# Reshaping a nanobody for small, acid-soluble spore protein I

An asparagine on a helix of the Bacillaceae small, acid-soluble spore protein I stands out at this site: the starting nanobody meets it with both a CDR1 leucine and hydrogen bonds from the CDR3 backbone.

Target: MNFNLRQAVLNNVTGSSQQQLEQTIVDAIQRNEEKMLPGLGVLFEVFWQHAEEQEKQHMLQTLETGLKQ

Starting nanobody: EVQLVESGGRLVRTGGSLRLSCAASGYTFSFVLMGWFRQAPGKEREVVAAINLNGGNKWYADSVKGRFTISRDNAKNTVYLQMNSLKPEDTAVYYCARLSALKPPSDGVESVLYWGQGTQVTVSS

A model of the two together, with the target as the first chain:
Amino acid sequence: MNFNLRQAVLNNVTGSSQQQLEQTIVDAIQRNEEKMLPGLGVLFEVFWQHAEEQEKQHMLQTLETGLKQ
Amino acid sequence: EVQLVESGGRLVRTGGSLRLSCAASGYTFSFVLMGWFRQAPGKEREVVAAINLNGGNKWYADSVKGRFTISRDNAKNTVYLQMNSLKPEDTAVYYCARLSALKPPSDGVESVLYWGQGTQVTVSS
């Protein structure tokens, strides 16, 4: 693997609209392929680095609720 | 539903040029990462080139660098592969593919979400 996964994913998605990002995420989830999970992690990292604190707290509440089920 | 239809494959002489087209069709779509693959007889399907949503990042296999150019026209939902200086070893069925943006293009077929039907390119001596 000739590799920097973070940079490869960022190069692939730079300039994506919200619609394109949603499609990318939904495709990965619907295909349920473990090999795509690290790429979703890159997108999550971008979210975390740019989100406001209230956005982070809402996301954490959703995750906490989902993980109890 | 997304459909990918390749066209333009034909017989050409060594040293010739050929442009392949891939029309993406469907209701509404956004293609973030597209690629071209090829499969020669008796060989595994291999990635040839990839292009991101705005054409700003392109990737090529070493075997085609300098000879092939990938491009896209987002207004027409079409991806192109311009093939110059063709050699007999370029003979293959060429496939257009929509790739996962969550994997590097060098991962080849593991990056593919949808395949086209393929178009035959034959390069004669």

Every structure and outcome here is computed, with verdicts coming from a model's rating of the interface rather than an experiment. Numbering is sequential along each chain, and mutated residues always belong to the nanobody.

1. What happens with tyrosine in place of Phe29, which has no steady contact, and phenylalanine in place of Leu113, which touches and hydrogen-bonds to target Arg31? Prediction: the variant scores above the start and is kept. Tyr29 reaches target Gln19 and Gln20, while Phe113 loses the bond but spans Asp27, Arg31 and Met36. Either ring may help by covering more surface.

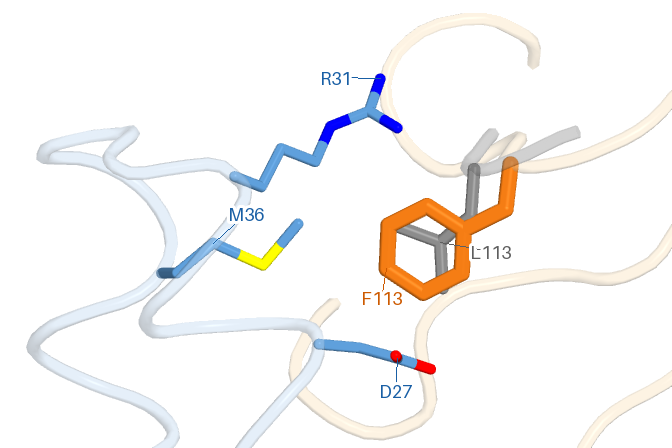
Phenylalanine (new, orange) in place of Leu113 (old, gray), with target Asp27, Arg31 and Met36 in blue. Throughout, dashed lines are the polar contacts of just the one model drawn; the description keeps to bonds found in a majority of the models.

2. What about lysine in place of Ser30 and tyrosine in place of Asn57, residues that hydrogen-bond to target Gln20 and Asn11, respectively? Prediction: neutral, so neither is kept. Both bonds disappear, though Tyr57 still rests against Asn11, suggesting that these bonds are dispensable.

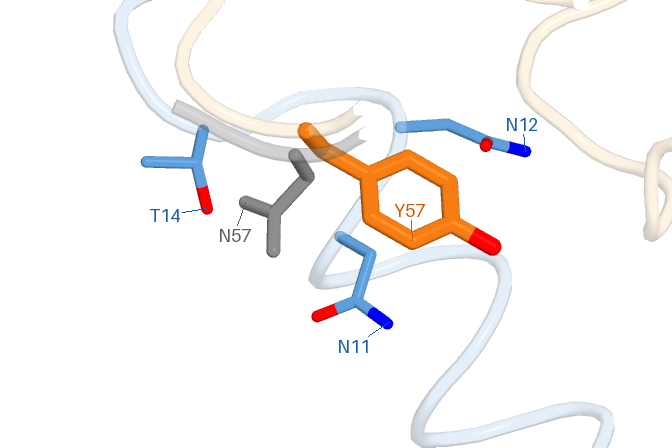
Tyrosine in place of Asn57, with target Asn11, Asn12 and Thr14.

3. Leu33 touches target Asn12, and Asn57 bonds to the backbone of target Asn11. How do phenylalanine in place of Leu33 and aspartate in place of Asn57 fare? Prediction: they score far below the best design so far and are dropped. The model finds no reliable placement for the nanobody, so contacts cannot explain the loss.

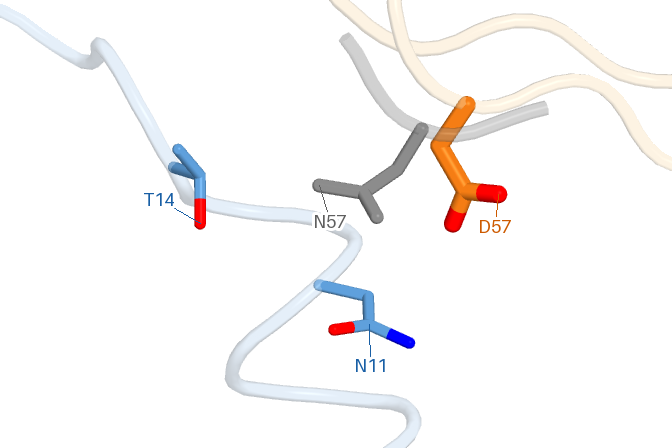
Aspartate in place of Asn57, with target Asn11 and Thr14.

4. What does alanine in place of Tyr29 do, where the ring lies against target Gln19 and Gln20? Prediction: the score hardly moves, and tyrosine stays. Ala29 only grazes Gln19, but a new hydrogen bond from nanobody Tyr27 to target Gln23 may compensate.

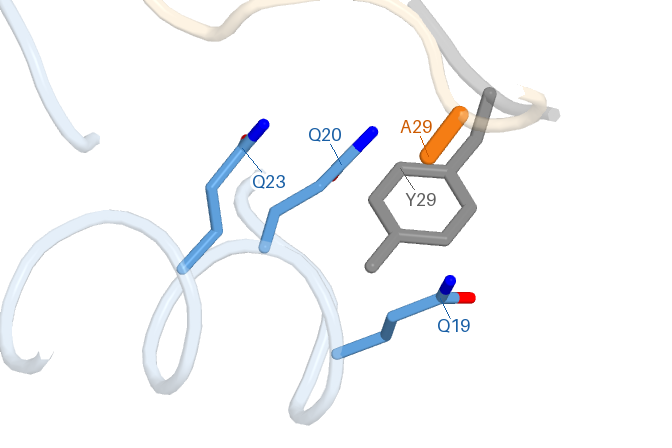
Alanine in place of Tyr29, with target Gln19, Gln20 and Gln23.

5. Leu53 in CDR2 contacts target Gln20, while Glu110 in CDR3 skims target Arg31 and Lys35. What follows from valine in place of Leu53 and aspartate in place of Glu110? Prediction: the pair outperforms in silico and carries forward. Val53 settles against target Gly15, Asp110 forms a salt bridge with Lys35, and nanobody Asn52 gains a bond to the backbone of target Thr14. Shorter side chains may allow a closer fit.

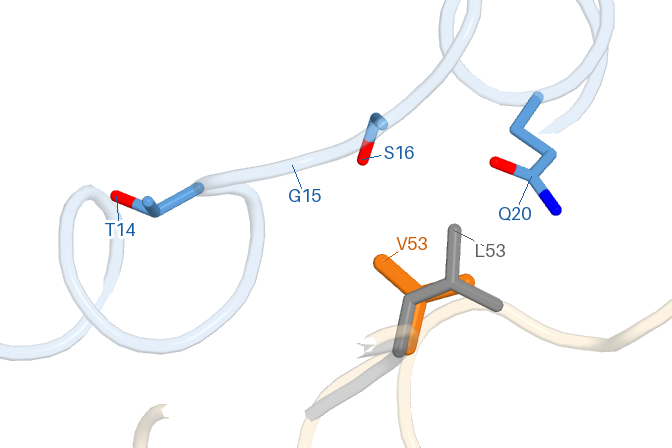
Valine in place of Leu53, with target Thr14, Gly15, Ser16 and Gln20.

6. How does phenylalanine in place of Leu33, against target Asn12, fare alone? Prediction: it is far inferior by the score, and leucine stays. Phe33 still touches Asn12, but nanobody Val32 loses target Gln20, and Val53 shifts from target Gly15 to Gln20. The ring seems to disturb its neighbours' fit.

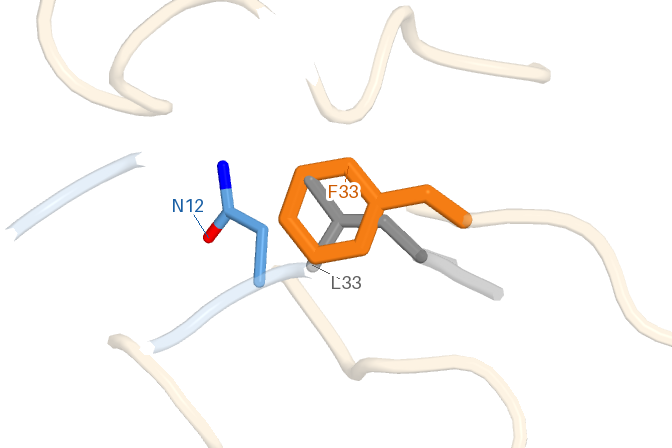
Phenylalanine in place of Leu33, with target Asn12.

7. What about leucine in place of Lys103, which forms a salt bridge with target Glu33, lies along Lys35 and Met36, and bonds through its backbone to Asn12? Prediction: beneficial, and it is kept. Leu103 retains all but the bridge. Nanobody Asp110 trades its own bridge to Lys35 for a backbone bond, and Pro104 loses target Phe3. A nonpolar side chain plausibly suits the methionine and avoids like charge beside Lys35.

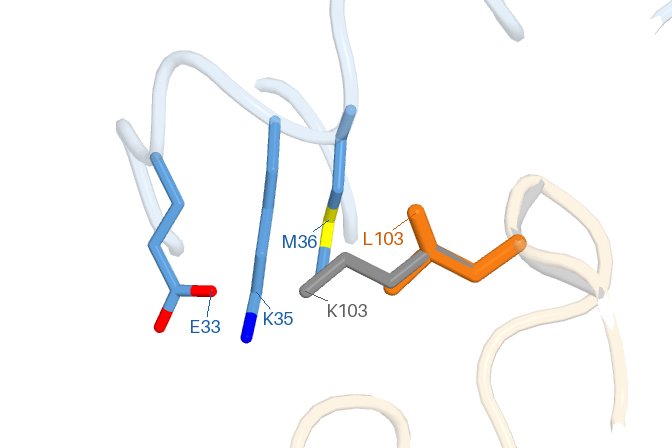
Leucine in place of Lys103, with target Glu33, Lys35 and Met36.

8. The backbones of Ser30 and Asp110 bond to target Gln20 and Lys35, respectively. What comes of glycine in place of each? Prediction: the variant scores about level and is set aside. Gly30 loses its bond, Gly110 keeps its own, and nanobody Val112 gains one to target Arg31. The backbone contact at 110 apparently needs no side chain.

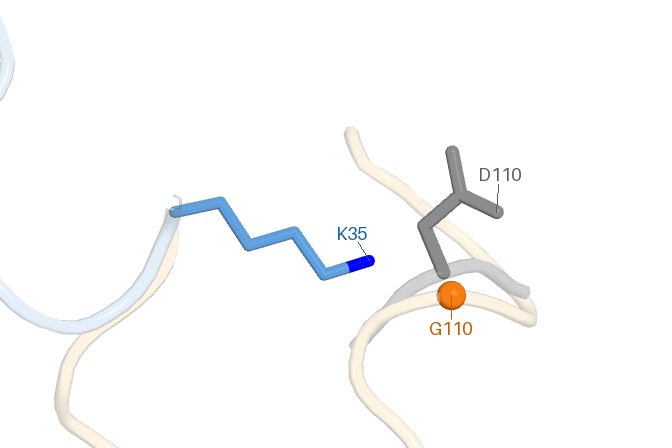
Glycine in place of Asp110, with target Lys35.

9. What is the effect of valine in place of Pro104, which sits against target Leu5 and Ala8? Prediction: the variant is expected to bind worse, so proline stays. Valine keeps both contacts and adds target Phe3, so the contacts do not explain the decline. Proline's rigid ring may help shape CDR3.

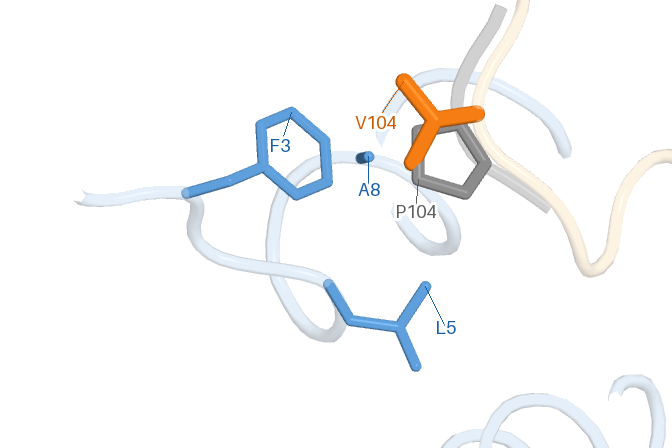
Valine in place of Pro104, with target Phe3, Leu5 and Ala8.

10. Phe113 covers target Asp27, Arg31 and Met36, whereas Phe31 and Tyr114 have no lasting target contact. What about proline in place of Phe31, leucine in place of Phe113 and glutamate in place of Tyr114? Prediction: superior by the score, this becomes the best design so far. Leu113 touches only Arg31 and the others still lack steady partners, leaving the gain unexplained by contacts.

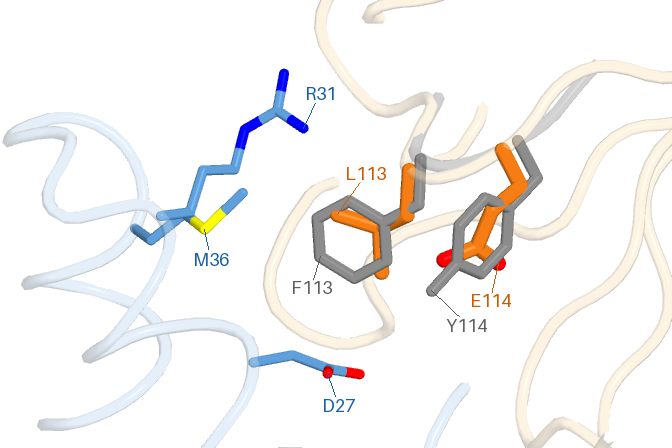
Leucine in place of Phe113 and glutamate in place of Tyr114, with target Asp27, Arg31 and Met36.

11. What happens with glycine in place of Ser30, whose backbone bonds to target Gln20, and arginine in place of Gly56, which has no steady partner? Prediction: no real change, and neither is adopted. The bond survives, nanobody Tyr29 adds another to Gln20, and Arg56 finds no lasting contact. Both side-chain changes seem peripheral.

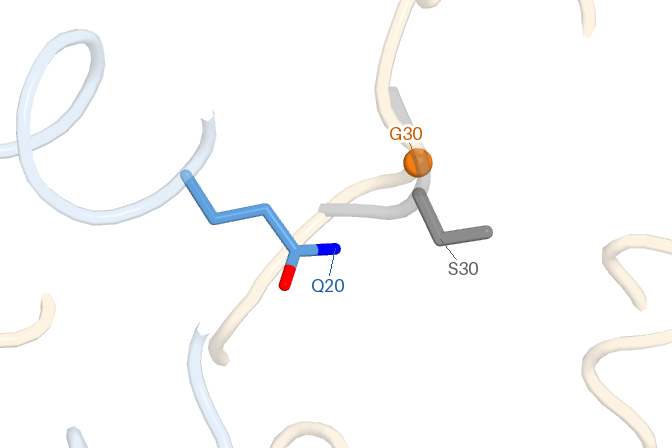
Glycine in place of Ser30, with target Gln20.

12. Asn52 bonds to the target backbone at Asn11 and Thr14 and touches Asn12, while Arg98 pairs with target Asp27. How do aspartate in place of Asn52 and lysine in place of Arg98 fare? Prediction: strongly deleterious, so both are dropped. Lys98 preserves the salt bridge, but Asp52 loses its bonds and Val53 leaves target Gly15. Aspartate's inability to donate hydrogen bonds to backbone carbonyls is a possible cause, though neither mutation is tested alone.

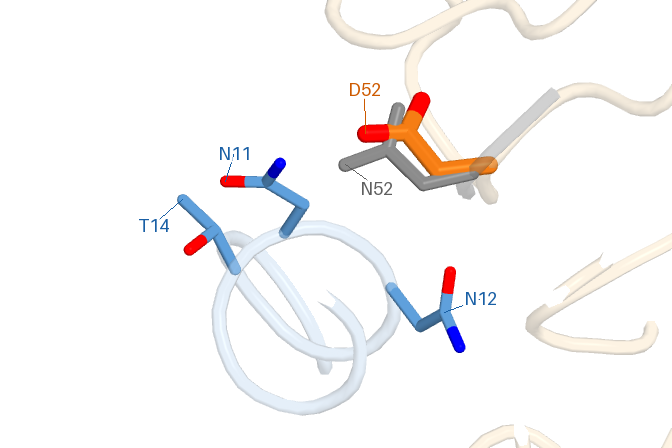
Aspartate in place of Asn52, with target Asn11, Asn12 and Thr14.

13. What follows from histidine in place of Val53, against target Gly15, and asparagine in place of Ala101, whose backbone bonds to target Asn12? Prediction: the variant greatly underperforms in silico and is discarded. His53 bonds to target Gln20 and Asn101 adds a bond to target Thr24, yet Leu103 loses target Met36. Extra bulk may cost more in fit than the bonds repay.

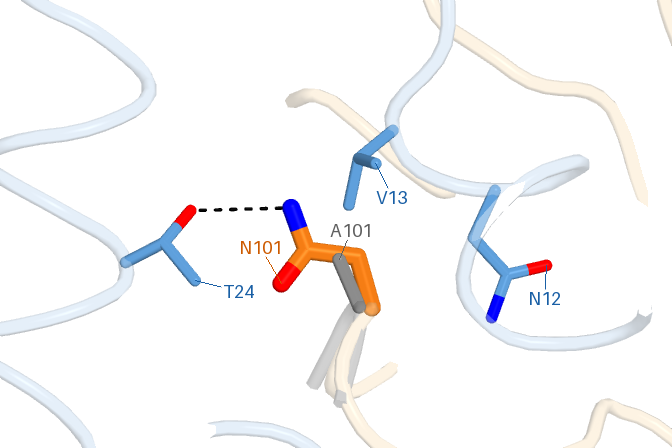
Asparagine in place of Ala101, with target Asn12, Val13 and Thr24.

14. What about phenylalanine in place of Tyr29, beside target Gln19, and leucine in place of Val53, beside target Gly15? Prediction: the pair scores below the best design so far and is not kept. Both new residues reach target Gln20, while Asn52 loses its bond to target Thr14. This mirrors variant 5, hinting that valine seats CDR2 better.

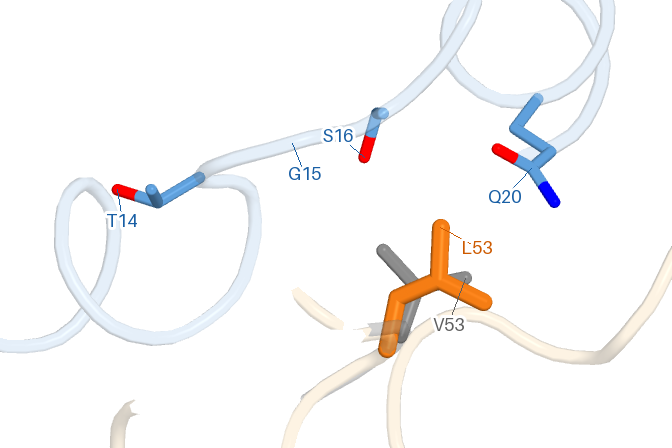
Leucine in place of Val53, with target Thr14, Gly15, Ser16 and Gln20.

15. Val53 touches target Gly15, Arg98 pairs with target Asp27, and Ser100 brushes target Asn12 and Met36. What comes of alanine in place of Val53, glutamate in place of Arg98 and arginine in place of Ser100? Prediction: neutral overall, and none is kept. Ala53 makes only glancing contacts and the Asp27 bridge vanishes. Arg100 may compensate by pairing with target Glu33 and touching Met36, despite the like charge of nearby target Arg31.

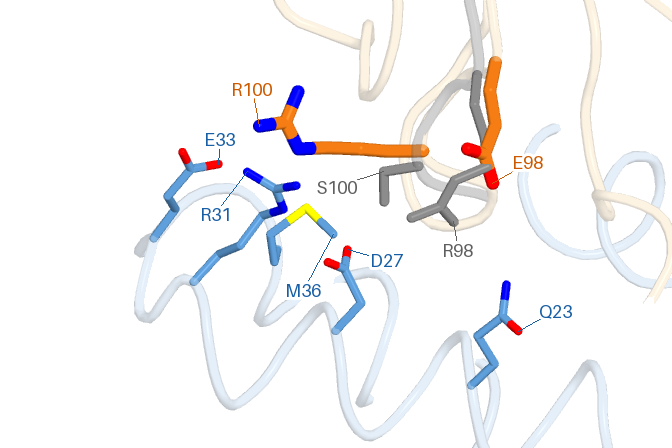
Arginine in place of Ser100 and glutamate in place of Arg98, with target Asp27, Arg31, Glu33 and Met36.

16. Leu102 nestles among target Thr24, Gly39, Leu40 and Leu43, while Val32 meets target Gln20 and Leu113 meets target Arg31. How do isoleucine in place of Val32, arginine in place of Leu102 and tryptophan in place of Leu113 fare? Prediction: modelled binding is far worse, and all are dropped. Ile32 and Trp113 broaden their contacts, but Arg102 loses Leu43. Placing charge in that largely nonpolar pocket could be costly, though the other mutations may contribute.

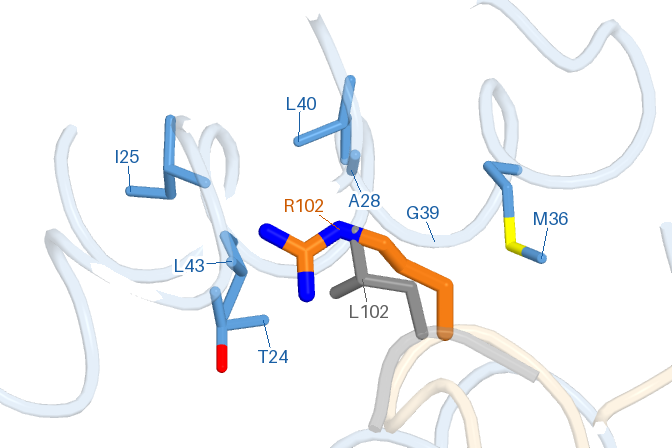
Arginine in place of Leu102, with target Thr24, Ala28, Met36, Gly39, Leu40 and Leu43.

17. What happens with threonine in place of Ser100, which skims target Asn12 and Met36, and phenylalanine in place of Leu113, against target Arg31? Prediction: essentially a tie, so the design is unchanged. Thr100 leans on Met36, Phe113 adds target Asp27, and Ala101 settles against Asn12. Extra contact here appears to bring little.

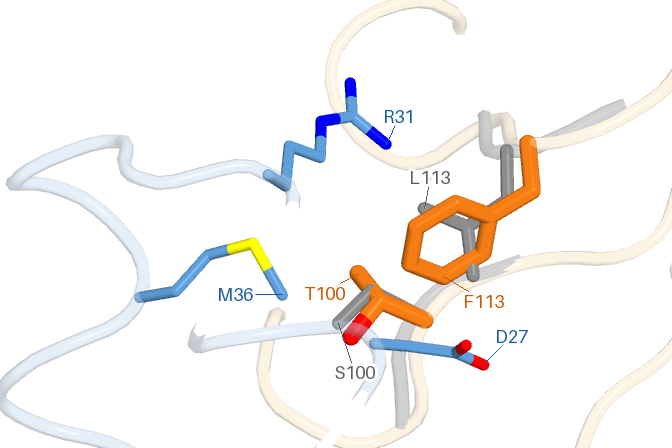
Phenylalanine in place of Leu113 and threonine in place of Ser100, with target Asp27, Arg31 and Met36.

18. Leu33 touches target Asn12, Asn54 grazes target Thr14 and Gly15, and Leu102 occupies its pocket. What about aspartate in place of Leu33, arginine in place of Asn54 and valine in place of Leu102? Prediction: the variant scores far lower and is discarded. Asp33 keeps Asn12 and Arg54 meets Gly15, but Val102 no longer reaches target Thr24, Leu40 or Leu43, and Asn52 loses its Thr14 bond. An underfilled pocket and the new charges may each contribute.

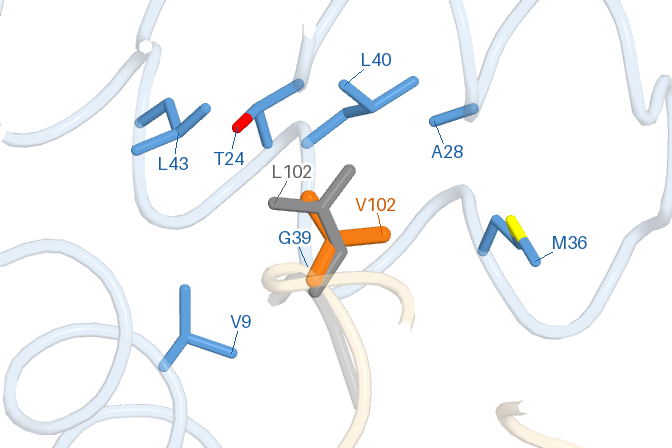
Valine in place of Leu102, with target Thr24, Met36, Gly39, Leu40 and Leu43.

The best design overall is variant 10, which scores far above the start and has a confidently predicted interface. It differs from the start by Tyr29, Pro31, Val53, Leu103, Asp110 and Glu114.

Final nanobody: EVQLVESGGRLVRTGGSLRLSCAASGYTYSPVLMGWFRQAPGKEREVVAAINVNGGNKWYADSVKGRFTISRDNAKNTVYLQMNSLKPEDTAVYYCARLSALLPPSDGVDSVLEWGQGTQVTVSS

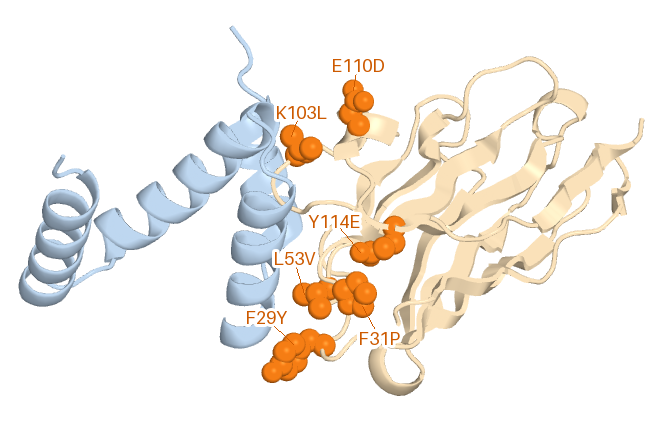
The final complex, with the target pale blue, the nanobody pale orange and side chains that differ from the start as orange spheres.

For this target, the predictions favor a binder that combines hydrogen bonds with a close nonpolar fit. Nanobody Asn52 offers a neutral amide to the target backbone at Asn11 and Thr14, while Leu33 and the backbones of Ala101 and Leu103 hold target Asn12. In CDR3, they favor leucine at 102 for the pocket by target Leu40 and Leu43, leucine over lysine at 103, and proline at 104. Compact side chains appear to suit 53 and 101, although that evidence, like the evidence for 52 and 102, comes from combined mutations.

Nanobody positions 30, 56 and 100 look more forgiving. The predictions argue against phenylalanine at 33 and, less directly, against charge at 52 or 102, a shorter side chain at 102, and added bulk at 53 or 101, even when it brings new contacts.